The starting design is a helical minibinder of 90 residues, and the model cannot settle on how it sits against its target, a type II toxin-antitoxin system HicB family antitoxin from the Terrabacteria group. None of the binders described here has been made or assayed; all structures and effects on binding are predictions.

Target sequence: MEYYLSLHYPVTFYPEEEGGYTVEIKDLPGCVSQGETLNEAMEMIEEARQLWLEVAYEHGDEIPLPSTDEAFSGRVLLRMPHSLHRRLSEGAEREGVSLNQHLVALLSEQSALYTVRHDIAELRAAVEALNDYAFRNRVQPEMRF

Starting design: MTLDELMMMWIRAIEALDDPDEILGAFGEFFMDLLGRLEWNKFQQEAMLKIMGRVVIRKAEKMGDPEMLRRAKEDLERNVRELRAHRARR

Each mutant is compared with the parent sequence, the best design up to that point.

The first mutant pairs E22F, in the binder's second helix, with I51L, in its third, and it underperforms in silico. Neither it nor the starting design has a reliable placement on the target, so contacts cannot explain the difference. Both mutations are dropped.

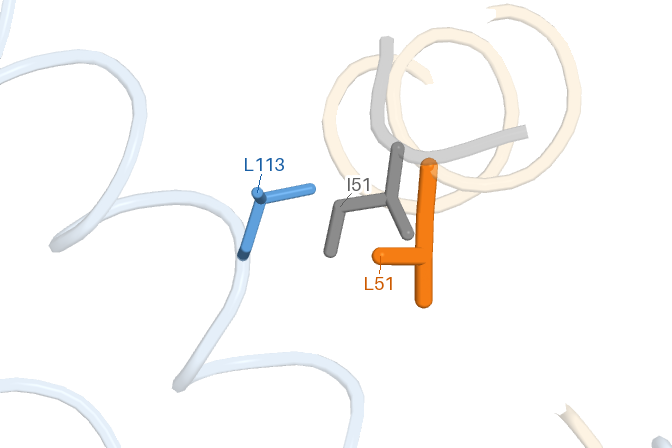
The I51L site near target Leu113, with the old binder laid onto the new pose, the old side chain in gray, the new one in orange and the target in blue. The close-ups each come from a single predicted structure, whose polar contacts are dashed; only those that persist from model to model count as bonds in the text.

With F43S, in the third helix, the modelled interface improves. The binder now takes up a defined position, with its Ser43 resting against target His59 and hydrogen bonding to target Asp61. A small hydroxyl side chain can reach a carboxylate in tight quarters, whereas phenylalanine offers no such bond and may be too bulky. F43S joins the parent sequence.

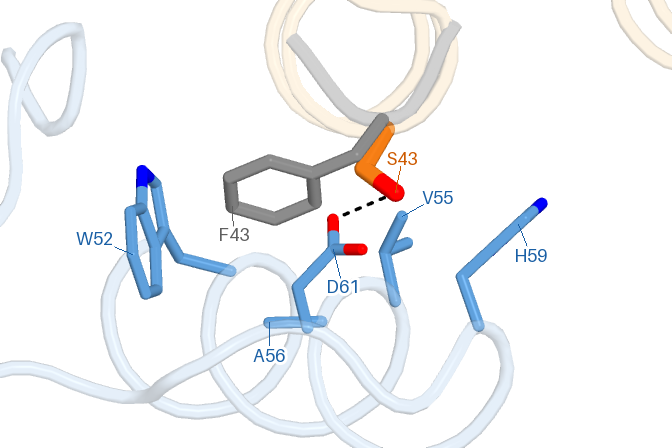
F43S among target Trp52, Val55, Ala56, His59 and Asp61.

S43Y, at the same position, brings a large predicted loss. The arrangement that put serine against target His59 and Asp61 gives way to an uncertain one. Tyrosine also has a hydroxyl, but carries it at the far end of a ring, which suggests that size and reach matter as much as the polar group. Ser43 stays.

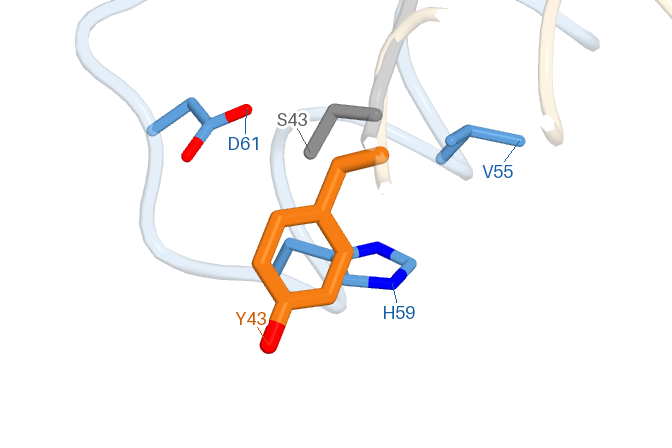
S43Y laid onto the parent's pose, beside target Val55, His59 and Asp61.

In the first helix, I11S is predicted to destabilize the complex severely. Binder Ile11 lies across Val32, Ser33 and Gln34 on a target strand, and with serine there the model no longer places the binder reliably. The branched hydrocarbon probably covers a surface that a short polar side chain leaves exposed.

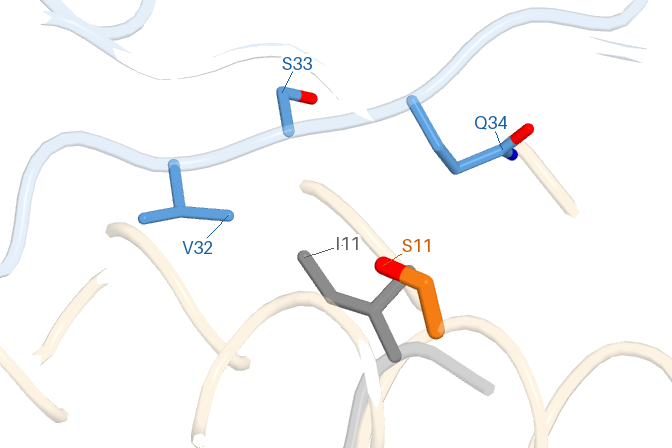
I11S on the parent's pose, facing target Val32, Ser33 and Gln34.

R87S, in the fourth helix, performs about as well as the parent sequence in silico. Binder Arg87 leans on target His59 and hydrogen bonds to it; serine makes no lasting contact, and the binder shifts. The arginine's contact therefore seems dispensable, but the mutation offers no advantage and is not kept.

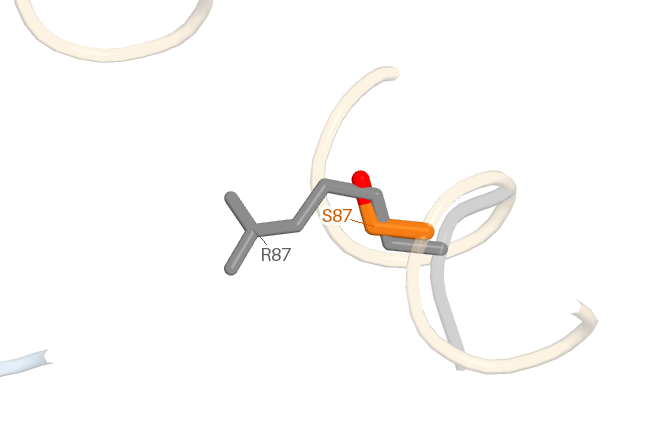
R87S with the old binder laid onto the new pose and no target residue near enough to draw.

The R58M mutant is far less likely to bind, by the model. Arg58, in the binder's third helix, lies against target Glu40 and Met44 and forms a salt bridge with Glu40. Methionine preserves a long, flexible chain, yet the binder's position becomes uncertain, pointing to the missing positive charge as a likely cause.

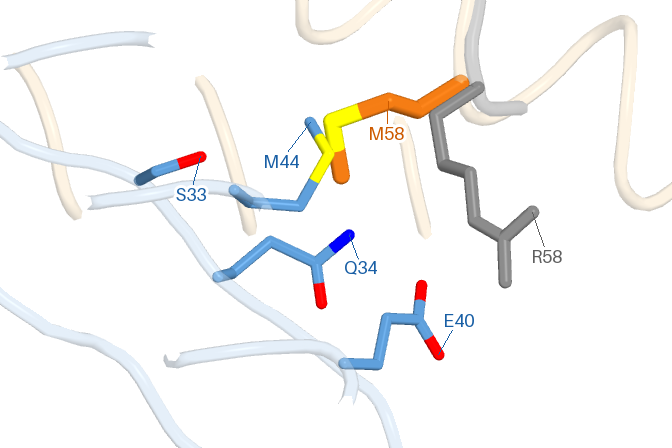
R58M on the parent's pose, with target Ser33, Gln34, Glu40 and Met44.

Together, M8I and R87Q give a predicted gain. In the first helix, Met8 touches target Tyr14, Thr22, Glu24 and Val32, while Ile8 touches only Thr22. Binder Gln87 just grazes target His59, without arginine's hydrogen bond. These reduced contacts do not explain the gain, and neither mutation can be credited alone. Both enter the parent sequence alongside F43S.

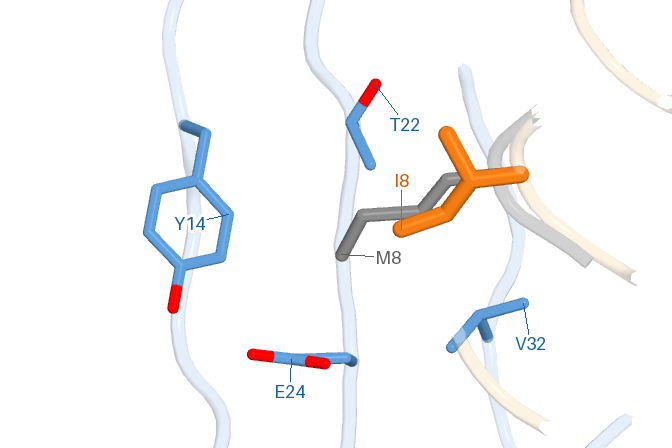
M8I beside target Tyr14, Thr22, Glu24 and Val32.

With S43H, the modelled interface deteriorates sharply. In the current parent sequence, Ser43 nestles against target Val55 and His59 while bonding to Asp61; histidine leaves no dependable binding arrangement. Phenylalanine, tyrosine and histidine differ in polarity but all fare worse than serine, so the site appears too cramped for a ring.

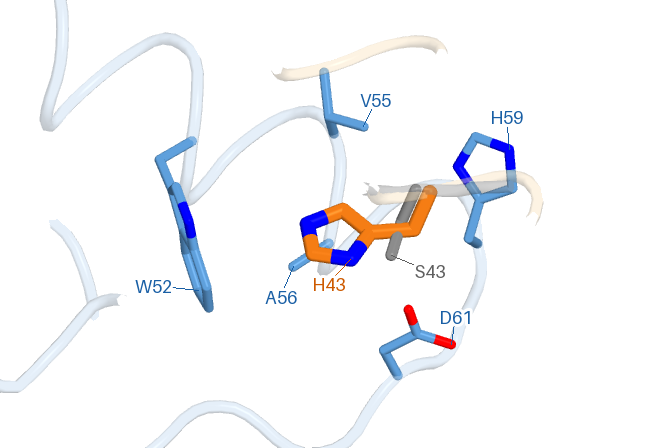
S43H on the parent's pose, among target Trp52, Val55, Ala56, His59 and Asp61.

The mutant carrying L3S and I51V underperforms by a wide margin in silico. Binder Leu3, in the first helix, touches target Pro29, and binder Ile51 meets Ala48 and Leu51 on a target helix. Both mutations remove hydrocarbon from nonpolar contacts, which may be why the binder loses its defined position. Their separate effects are unknown, and neither is kept.

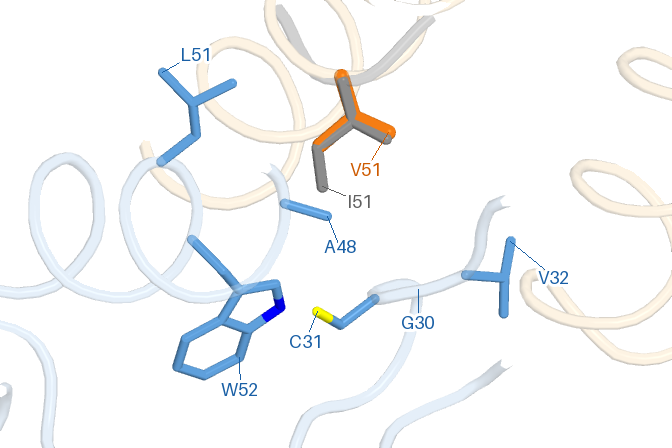
I51V on the parent's pose, near target Cys31, Ala48, Leu51 and Trp52.

Q44H, in the third helix, produces a large predicted gain. Binder Gln44 has no consistent partner, whereas His44 sits against target Pro29 and Trp52. A flat imidazole plausibly fits these two rings better than a flexible amide does. Contacts also appear elsewhere: binder Asn41 hydrogen bonds to target Asp61, and binder Ile51 reaches target Cys31. Q44H is carried forward.

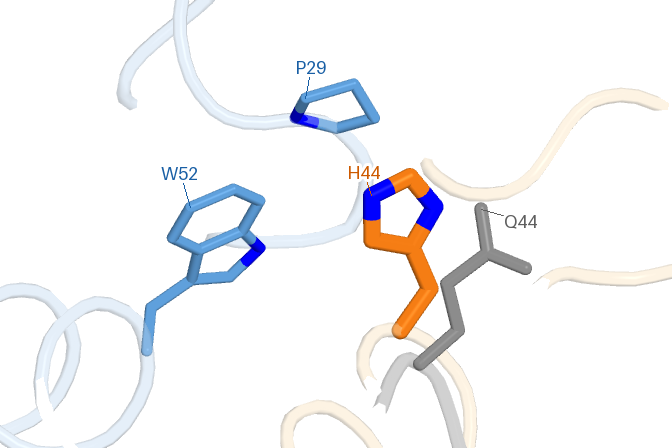
Q44H next to target Pro29 and Trp52.

Combining H44I with I51F is predicted to destabilize the complex greatly. The parent sequence sets His44 against target Pro29 and Trp52, and Ile51 against target Cys31, Ala48 and Leu51, but the mutant cannot be placed with any certainty. Isoleucine may match the rings poorly, phenylalanine may overfill its site, or both. The pair is discarded.

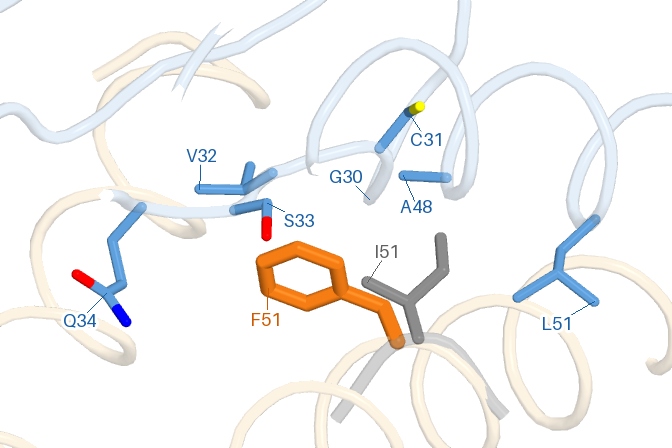
I51F on the parent's pose, near target Cys31, Val32, Ala48 and Leu51.

E46P makes the binder much less likely to bind, by the model. Binder Glu46 touches target Val55 and hydrogen bonds to His59, although it lies near the like charge of target Glu58. Proline touches Val55 and His59 but gives up the bond. Binder Asn41, Ser43 and His44 also lose their respective contacts with target Asp61, Val55 and Pro29. Proline lacks a backbone amide hydrogen, so it may distort this part of the third helix and displace its neighbors.

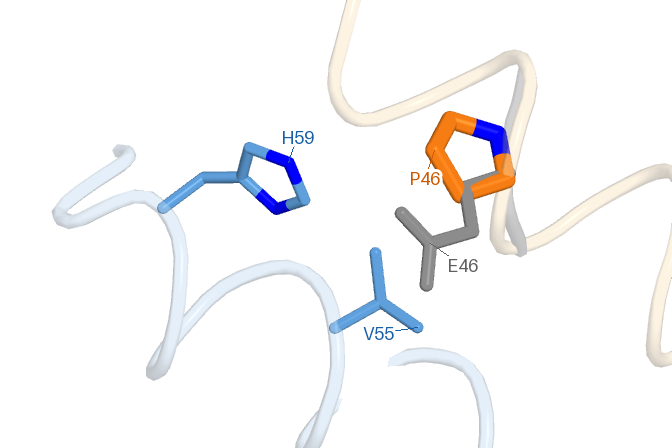
E46P beside target Val55 and His59, with the old binder laid onto the new pose.

The charge reversal K62E leads to a predicted loss. Lys62, further along the binder's third helix, forms salt bridges with target Glu36 and Glu40. Glutamate puts a negative charge beside the same pair, presumably turning attraction into repulsion. The parent sequence keeps its lysine.

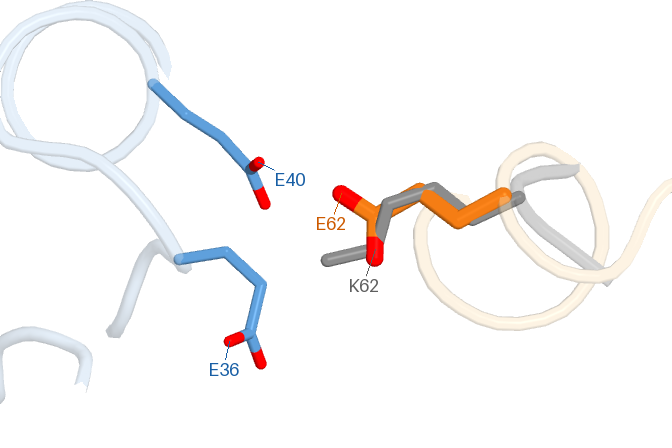
K62E facing target Glu36 and Glu40.

The modelled interface deteriorates badly with R58I. Binder Arg58 supplies a salt bridge to target Glu40 and contact with Met44, and with isoleucine the model finds no convincing arrangement. As with methionine, a hydrophobic side chain that might suit Met44 seems unable to make up for the lost charge pair.

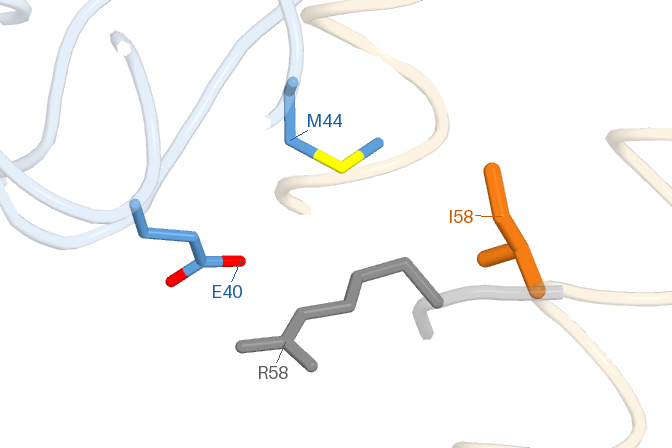
R58I on the parent's pose, next to target Glu40 and Met44.

E15Y, in the first helix, leaves predicted binding essentially unchanged. Binder Glu15 touches target Gln34 and hydrogen bonds to it; tyrosine keeps the contact without the bond, and binder Arg58 no longer packs against target Glu40. The bond to Gln34 may contribute little, or the ring may compensate for it. Glu15 is retained.

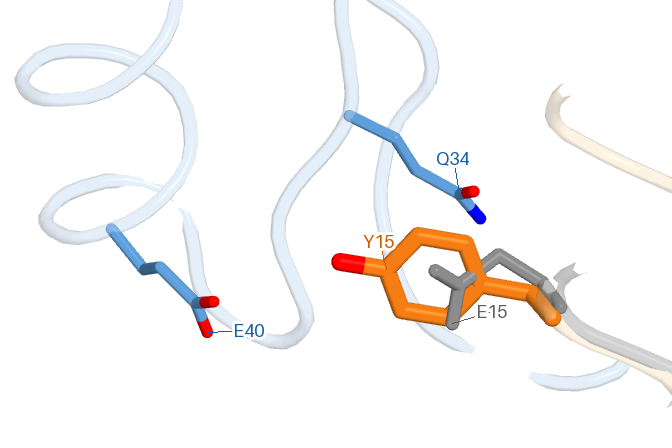
E15Y with target Gln34 and Glu40.

The H44E mutant underperforms the parent sequence in silico. Glutamate gives up histidine's contacts with target Pro29 and Trp52 and finds no stable substitute. Binder Asn41 loses its bond to target Asp61, while binder Ile51 and Arg58 stop packing against target Cys31 and Glu40, respectively. Glutamate thus resembles glutamine here, supporting the idea that histidine's ring helps seat the surrounding interface. His44 stays.

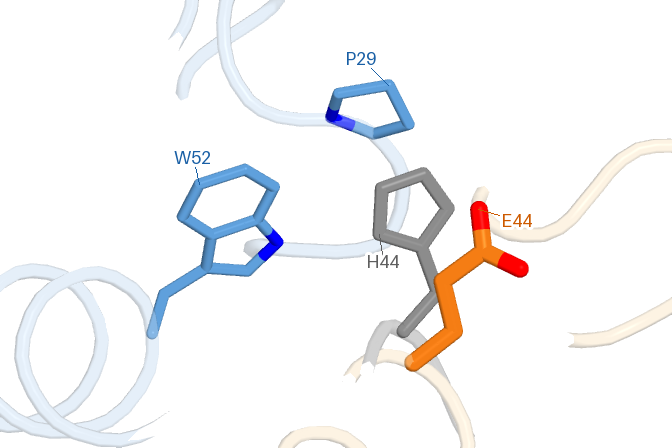
H44E beside target Pro29 and Trp52.

The best design of the series carries M8I, F43S, Q44H and R87Q. It far outperforms the starting design in silico, and the model places it on the target with confidence.

Final design: MTLDELMIMWIRAIEALDDPDEILGAFGEFFMDLLGRLEWNKSHQEAMLKIMGRVVIRKAEKMGDPEMLRRAKEDLERNVRELRAHQARR

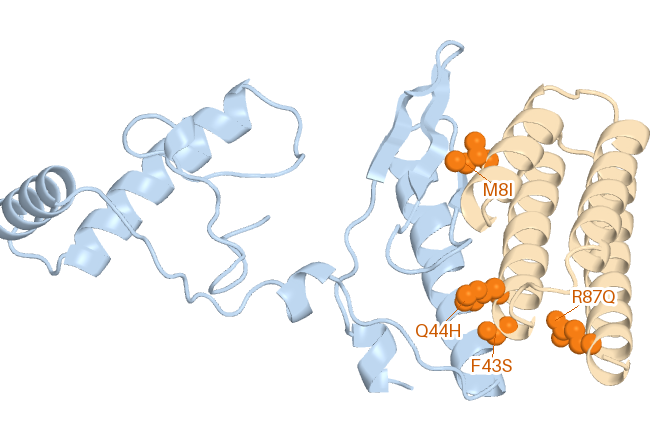
The whole final complex, with the target in pale blue, the binder in pale orange and the side chains that differ from the start as orange spheres.

Against this target, the predictions favor a binder whose first and third helices cover a largely nonpolar patch and pair with the acidic residues around it. On the first helix, position 11 favors a hydrophobic side chain such as isoleucine over the target strand from Val32 to Gln34. On the third, the model prefers a small hydrogen-bonding serine at 43 for target Asp61, a histidine ring at 44 for target Pro29 and Trp52, and positive charges at 58, for target Glu40, and at 62, for Glu36 and Glu40. Binder Leu3 and Ile51 add nonpolar contacts that look worth preserving, though they are changed only in double mutants, as is position 8. Positions 15 and 87 appear more tolerant.

The predictions argue against rings at binder position 43, serine at 11, glutamine or glutamate at 44, proline at 46, hydrophobic replacements for Arg58, and a negative charge at 62.